Biochemist: How does the starting nanobody sit on its target, the ribonuclease P protein component from Candidatus Absconditabacteria?

Target: MLKKRYKLTGKDINFLFKKQNIVHGKYFSFFWFYQYPNRKYNQFAFQVPLKLSKKATTRNFIKRQLFEYIKKKQYEKKTFNGGYYKVFIVFNKKTIAFLKENVESEQKKLIKEQILDFFAFSFNNLNKFLGKR

Starting nanobody: QVQLVESGGGLVQPGGSLRLSCAASGSIDFIYDMGWYRQAPGEQRESVASMAFDGDTNYADSVKGRFTISRDNAKNTVALQMNSLKPEDTAVYYCHAEIFKNPLLYDYWGQGTQVTVSS

Folding the sequences together gives this model.
């Protein structure tokens, strides 16, 4: 249950696409930009594609698990080398293929385990990149 | 509003080479995947090669080792270097892109360019 203030708007997402600052993790890719100097928090958004599931309930379940993980780890308050960022998270194309079987069979426990493992692994790539800035 | 414009098709002898190019223009937020399909007369359209935004590539088995896909994200272009061409590579080649416009991916197709491999 991440608060709305820690989530990106559509305008933020469009801005990130125009900036093209991208960190490629193994399973997710991260569009990023610097947070405003007066905001001492990170902001996140996820894209869960229709190609993964046409069911809105499944896509919302996946999005909720990812946001709950961010909140559990307090990543909205984490500094990266003293800085804060706007981060939009996109599934890599191969990640959709890896998840498809569990998603199609609606194995919620397996979906959660797999997606959080994939996200945690890929987020480590972002953490290392932003930590060296 | 988005257009895919292809170039580089033509007639070539067996064993020859061609380079196809495709540029995407218009209102483009983010190109998730770009690549090439082909269709020979009387056949289904088939995927030839694609490259996702993270660099992951896929090739049809029939073209592996002969065709190389490349992508320039800054210019929104994709190219297909086709070497060691065979008569069975004769087809209309279509540029294809999946373009992300939050929250959906949209498919776009070029008009097609003819590749003919013949003595």
């Amino acid at each position: 249950m991440l608060k709305k203030r820690y989530k990106l708007t559509g305008k933020d997402i469009n801005f990130l696409f125009k900036k093209q600052n991208i960190v490629h993790g193994k399973y997710f890719s991260f569009f990023w930009f610097y947070q405003y100097p007066n905001r001492k928090y990170n902001q996140f958004a996820f894209q869960v594609p229709l190609k993964l599931s046409k069911k809105a309930t499944t896509r919302n379940f996946i999005k909720r698990q990812l946001f709950e993980y961010i909140k559990k780890k307090q990543y909205e308050k984490k500094t990266f080398n003293g800085g804060y960022y706007k981060v939009f998270i996109v599934f890599n194309k191969k990640t959709i293929a890896f998840l498809k079987e569990n998603v199609e069979s609606e194995q919620k426990k397996l979906i959660k385990e797999q997606i959080l493992d994939f996200f945690a692994f890929s987020f480590n790539n972002l953490n290392k990149f932003l930590g060296k800035r | 509003q988005v257009q895919l414009v292809e170039s580089g098709g033509g007639l070539v002898q067996p064993g020859g080479s061609l380079r196809l190019s495709c540029a995407a223009s218009g209102s483009i937020d983010f190109i998730y995947d770009m690549g090439w399909y082909r269709q020979a007369p009387g056949e289904q359209r088939e995927s030839v090669a694609s490259m996702a935004f993270d660099g992951d590539t896929n090739y049809a088995d029939s073209v592996k080792g002969r065709f190389t896909i490349s992508r320039d994200n800054a210019k929104n272009t994709v190219a297909l270097q086709m070497n060691s061409l065979k008569p069975e590579d004769t087809a209309v080649y279509y540029c294809h892109a999946e373009i992300f416009k939050n929250p959906l991916l949209y498919d776009y197709w070029g008009q097609g360019t003819q590749v003919t491999v013949s003595s």

Structural biologist: Its aromatic residues F30, Y32, F53 and F100 cover a patch around target F17, F31 and V90, while its acidic D33 and E98 pair with target lysines. All structures and binding effects here come from computational prediction, not laboratory measurement. Numbering is sequential along each chain rather than by antibody convention, and replacements are always in the binder.

Biochemist: What happens with F53Y, D54Q and F100W?

Structural biologist: In CDR2, F53 rests on target H24, S29 and V90, and D54 hydrogen-bonds to target N92. In CDR3, F100 meets target F17, Q47 and F88. The combination is predicted to be very harmful. No reliable pose emerges, perhaps because the larger side chains crowd the interface.

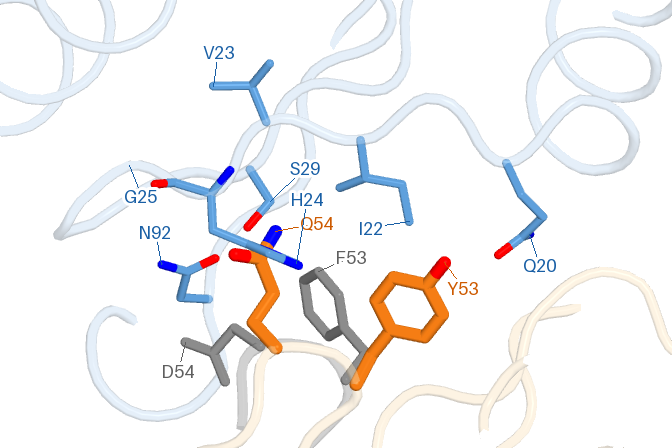
D54Q and F53Y are overlaid on the earlier pose near target H24, S29 and N92, with old side chains gray, new ones orange and target residues blue. The close-ups each come from a single predicted structure, whose polar contacts are dashed; the discussion ignores those that don't recur across predictions.

Biochemist: And F30D, D54H and L105Y?

Structural biologist: F30, in CDR1, lies against target F17 and F31, D54 contacts target H24 and N92, and L105 grazes target K51. These replacements are predicted to impair binding severely, leaving the placement uncertain. Putting a charge against two phenyl rings is a plausible cause.

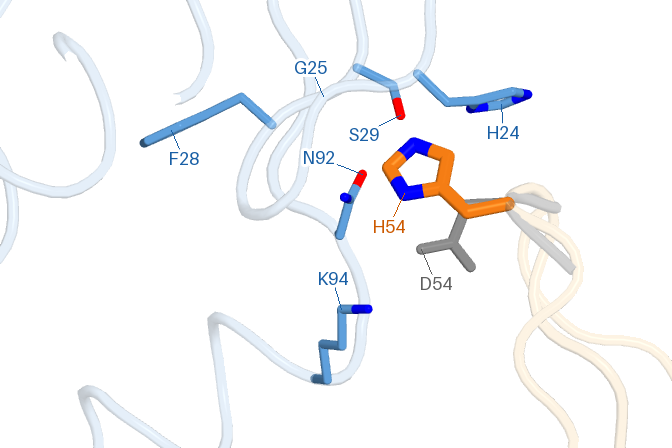
D54H is overlaid on the earlier pose near target H24 and N92.

Biochemist: What about D56E, F100R and L105F?

Structural biologist: D56 touches target K94, F100 covers target F17 and F88, and L105 skims target K51. This design is also predicted to be very harmful. Its pose is unresolved, but arginine may be a poor substitute among aromatic neighbors.

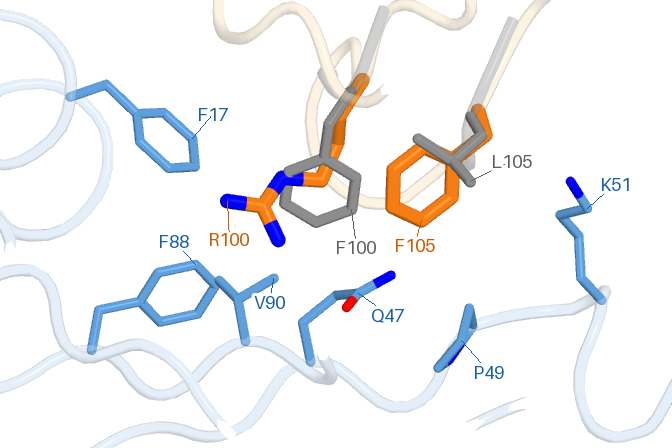
F100R and L105F are overlaid on the earlier pose near target F17, K51 and F88.

Biochemist: How do Y32I, D33S and D54S fare?

Structural biologist: Y32 hydrogen-bonds to the backbone of target F91 and K93, D33 forms a salt bridge with that lysine, and D54 bonds to target N92. Replacing them is predicted to impair binding greatly. No dependable pose remains, possibly because several polar anchors change at once.

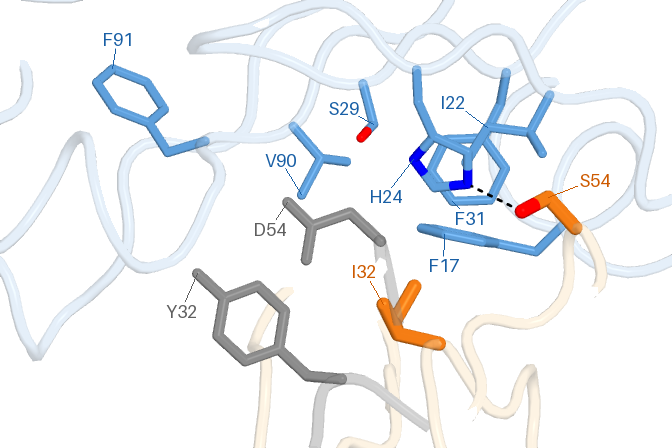
Y32I and D54S appear with target H24, V90 and F91.

Biochemist: What do D29S, D54N and N58D do?

Structural biologist: D29 brushes target F17 and Q20, D54 contacts target H24 and N92, and N58 has no steady partner. Together they are predicted to improve binding, giving a new running best. N54 keeps only target H24, and target K93 gains a hydrogen bond from binder S50 while losing its bridge to binder E98. These trades do not clearly explain the gain.

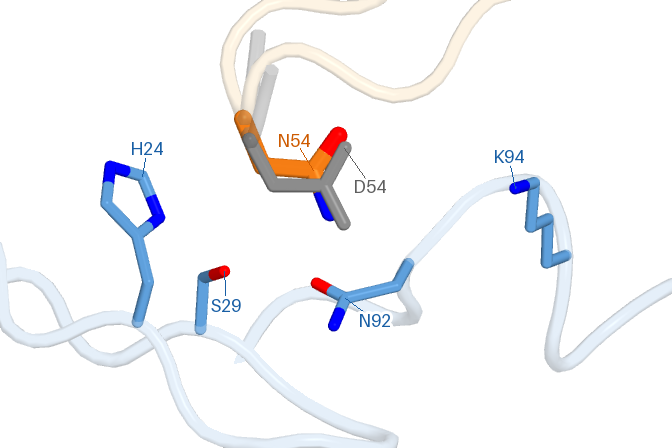
D54N appears with target H24 and N92.

Biochemist: From there, what about I31V, P103V and Y106L?

Structural biologist: None of the old residues touches the target consistently. The set is predicted to be helpful and joins the running best. V103 lightly meets target I13, Q47 and F88. Binder F30 adds target Q20 and I22, and binder F53 adds target F31, suggesting that changes in the loops let the existing rings settle better.

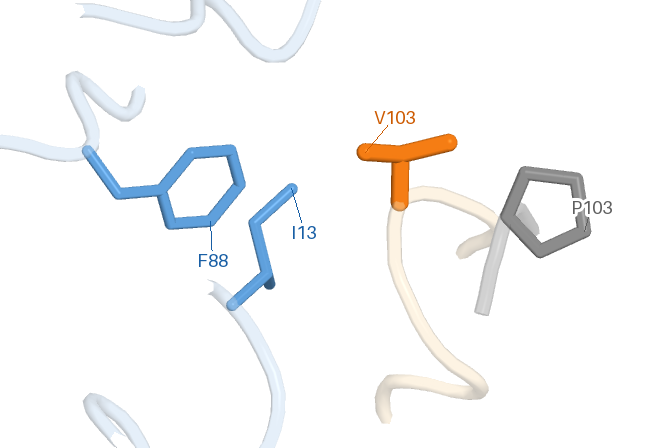
P103V appears with target I13 and F88.

Biochemist: And F53L, D56R and L104Y?

Structural biologist: F53 now spans target H24, S29, F31 and V90, D56 touches target K94, and L104 has no steady contact. The replacements are predicted to be strongly harmful. The pose is uncertain, but losing the ring and placing arginine beside a lysine could both contribute.

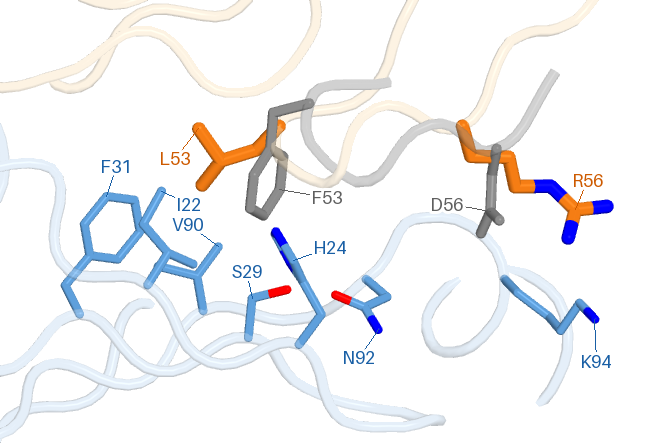
F53L and D56R appear with target H24, F31, V90 and K94.

Biochemist: What follows from N54D, K101R and N102D?

Structural biologist: N54 leans on target H24, K101 lacks a regular partner, and N102 hydrogen-bonds to target N14. This design is predicted to be harmless, with no real gain, so the running best stands. Both aspartates preserve the old contacts, suggesting that either an amide or an acid can serve here.

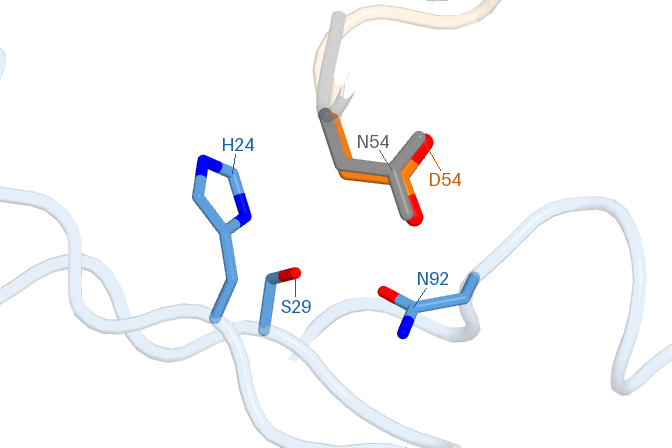
N54D appears with target H24, S29 and N92.

Biochemist: How about F30M with L105R?

Structural biologist: F30 nestles among target F17, Q20, I22 and F31, while L105 just reaches target Q47. The pair is predicted to impair binding. R105 hydrogen-bonds to target Q47 and touches target P49, but M30 retains only the two phenylalanines. The ring's broader coverage may matter more than the added bond.

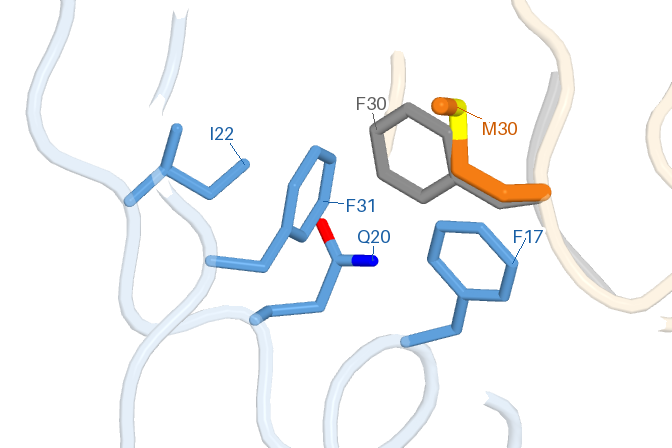
F30M appears with target F17, Q20, I22 and F31.

Biochemist: And S29T, T57I and L105N?

Structural biologist: Binder S29 rests on target F17, while T57 and L105 graze target K94 and Q47, respectively. The change is predicted to be harmful. N105 bonds to the backbone of target V48, but binder F30 loses target Q20 and I22, and binder Y32 loses its packing against target K93. New polar contacts apparently fail to offset looser central packing.

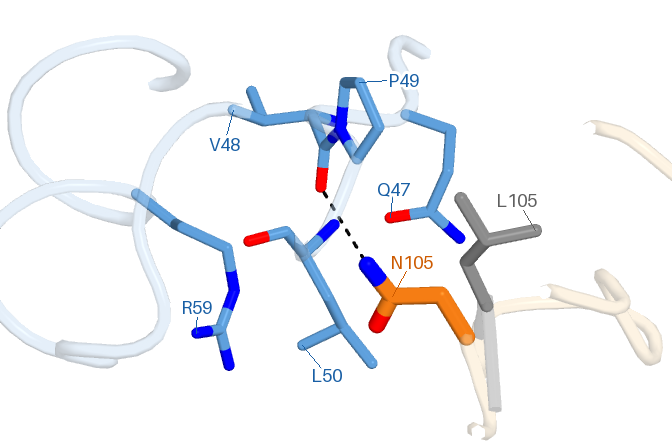
L105N appears with target Q47, V48 and L50, with the old binder overlaid on the new pose.

Biochemist: What happens with S29Y, F100V and N102I?

Structural biologist: Binder S29 touches target F17, F100 spans target F17, Q47 and V90, and N102 bonds to target N14. These replacements are predicted to impair binding sharply. Y29 adds target N14, but V100 reaches only target F17, and I102 loses the hydrogen bond. Valine is probably too small to replace the ring, though its effect is not isolated.

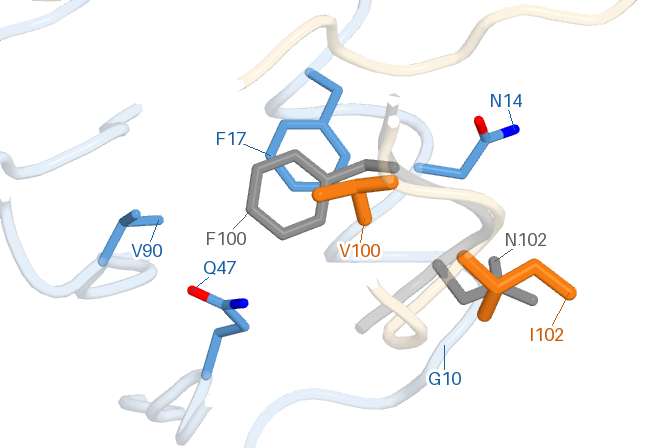
F100V and N102I appear with target N14, F17, Q47 and V90.

Biochemist: What about F30L, T57V and L105R?

Structural biologist: F30 covers target F17, Q20, I22 and F31, while T57 and L105 lightly touch target K94 and Q47. This design is predicted to be very harmful. R105 again bonds to target Q47, and L30, like methionine, misses target Q20 and I22. Hydrophobicity alone seems insufficient at binder position 30.

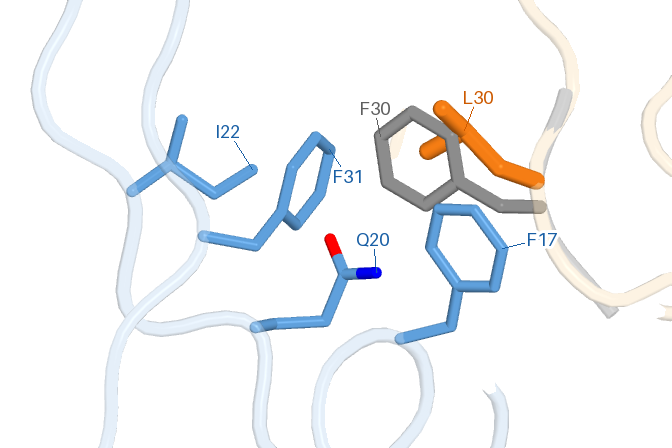
F30L appears with target F17, Q20, I22 and F31.

Biochemist: How do Y32A and N54R fare?

Structural biologist: Y32 lies against target V90 and K93 and bonds to the target backbone, while N54 meets target H24. The pair is predicted to impair binding severely. The nanobody adopts a different pose in which neither new residue holds a steady contact, consistent with the tyrosine helping to set its orientation.

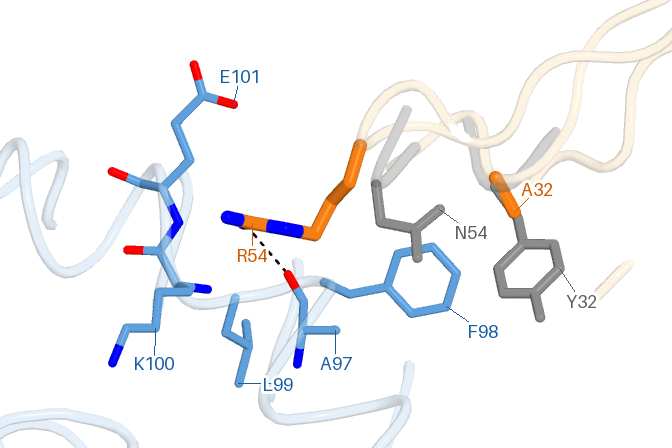
N54R and Y32A appear near target A97 through E101, with the old binder overlaid on the new pose.

Biochemist: And F53Y, N54I and N102S?

Structural biologist: F53 sits on the target's strands, N54 touches target H24, and N102 bonds to target N14. The set is predicted to be highly harmful, and no trustworthy pose results. Both designs containing F53Y fare badly, so the hydroxyl may fit poorly, but both also carry other replacements.

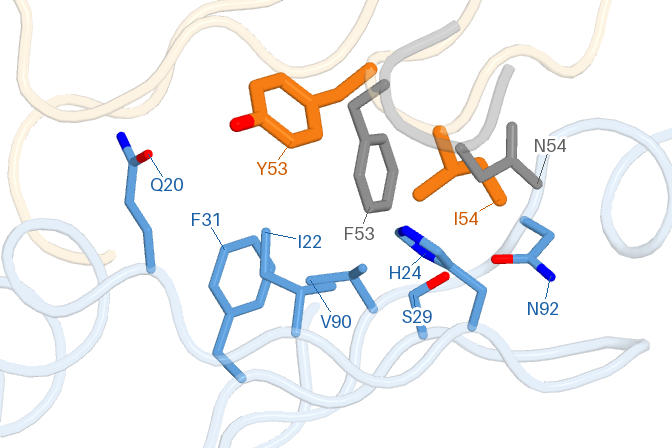
F53Y and N54I appear with target H24, S29, F31 and V90.

Biochemist: What do S29N and F53K do?

Structural biologist: Binder S29 contacts target F17, and F53 covers target H24, S29, F31 and V90. Replacing them is predicted to impair binding greatly. The placement is unresolved, though burying lysine's charge on that largely nonpolar surface would probably be costly.

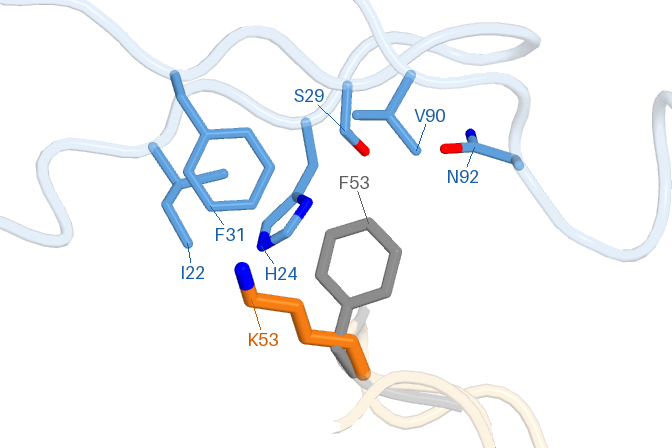
F53K is overlaid on the earlier pose near target H24, F31 and V90.

Biochemist: What about F30W, D56S and E98G?

Structural biologist: F30 occupies the patch by target F17 and F31, D56 touches target K94, and E98 pairs with target K51. This combination is predicted to be very harmful, with no convincing pose. Tryptophan may be too bulky, while glycine removes a salt bridge and could loosen CDR3.

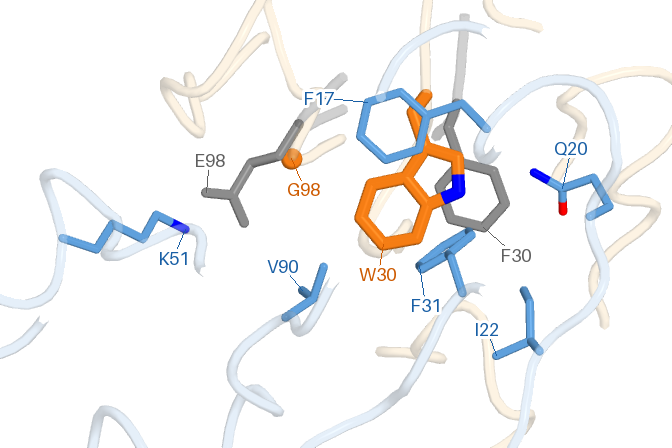
F30W and E98G appear with target F17, F31 and K51.

Biochemist: And F30Y, D33T and N102Y?

Structural biologist: F30 meets target F17, Q20, I22 and F31, D33 pairs with target K93, and N102 bonds to target N14. The design is predicted to be harmless, leaving the running best unchanged. Y30 keeps the same partners, suggesting that a six-membered ring fits well, and Y102 lies against target G10 and N14. T33 loses the salt bridge, but binder E98 and D107 gain bridges to target K93 and K51, perhaps compensating.

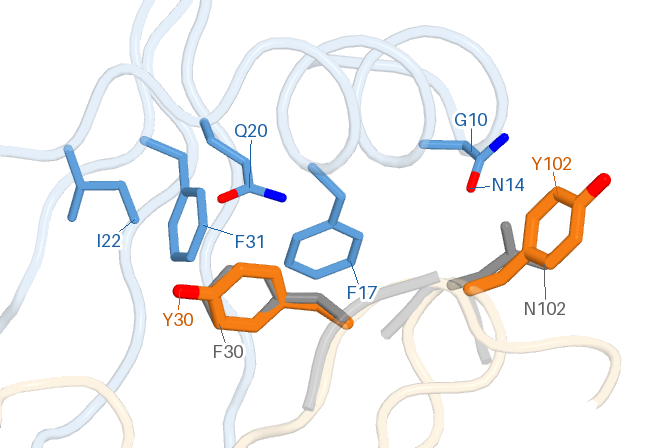
F30Y and N102Y appear with target G10, N14, F17 and F31.

Biochemist: How do D33A and K101V fare?

Structural biologist: D33 forms its salt bridge with target K93, while K101 has no steady contact. The pair is predicted to improve binding and becomes the running best. A33 still touches target K93, which trades its bond with binder S50 for a bridge to binder E98, and binder D107 pairs with target K51. Those bridges also accompany D33T without a net gain, so they are probably only part of the explanation.

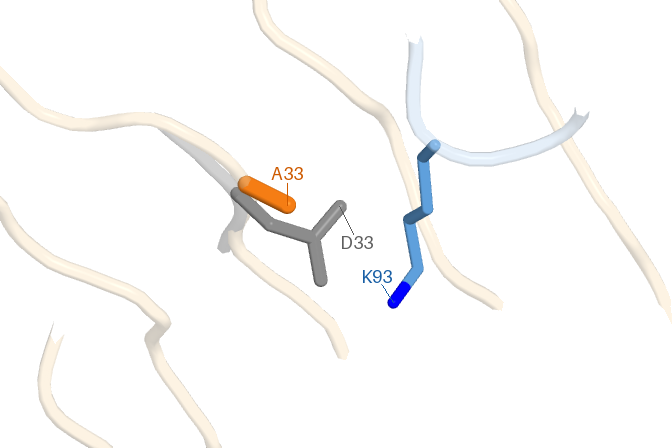
D33A appears with target K93.

Biochemist: Which design is best overall?

Structural biologist: It carries D29S, I31V, D33A, D54N, N58D, K101V, P103V and Y106L. Together these are predicted to improve binding greatly over the start, with a confidently modelled interface.

Final nanobody: QVQLVESGGGLVQPGGSLRLSCAASGSISFVYAMGWYRQAPGEQRESVASMAFNGDTDYADSVKGRFTISRDNAKNTVALQMNSLKPEDTAVYYCHAEIFVNVLLLDYWGQGTQVTVSS

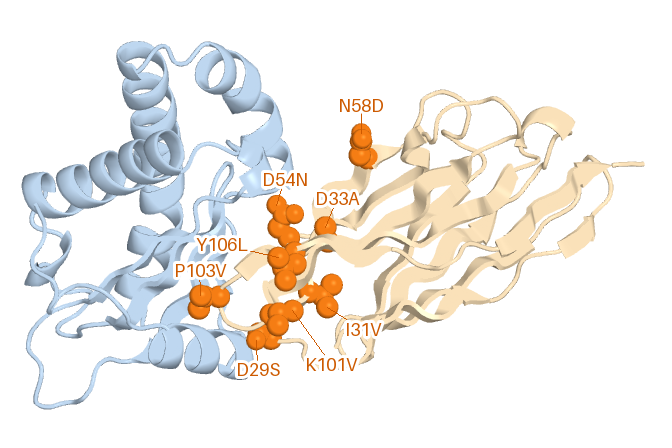
The final complex shows the target in pale blue and the binder in pale orange, with side chains that differ from the start as orange spheres.

Biochemist: What does this target want from a binder?

Structural biologist: The predictions favor an aromatic core: phenylalanine or tyrosine at binder position 30 against target F17 and F31, Y32 bonding to the backbone of target F91 and K93, F53 over target H24 and V90, and F100 against target F17 and Q47.

Around that core, they favor acidic binder residues near the target's lysines, with E98 and D107 serving target K51, E98 also reaching target K93, and D56 beside target K94. Compact side chains suit the margins, including binder S29, A33 and V103, with asparagine or aspartate at 54.

They disfavor shrinking or charging the core rings, enlarging them to tryptophan, or trading their packing for peripheral hydrogen bonds. Because every design combines replacements, each preference at a single position remains an inference.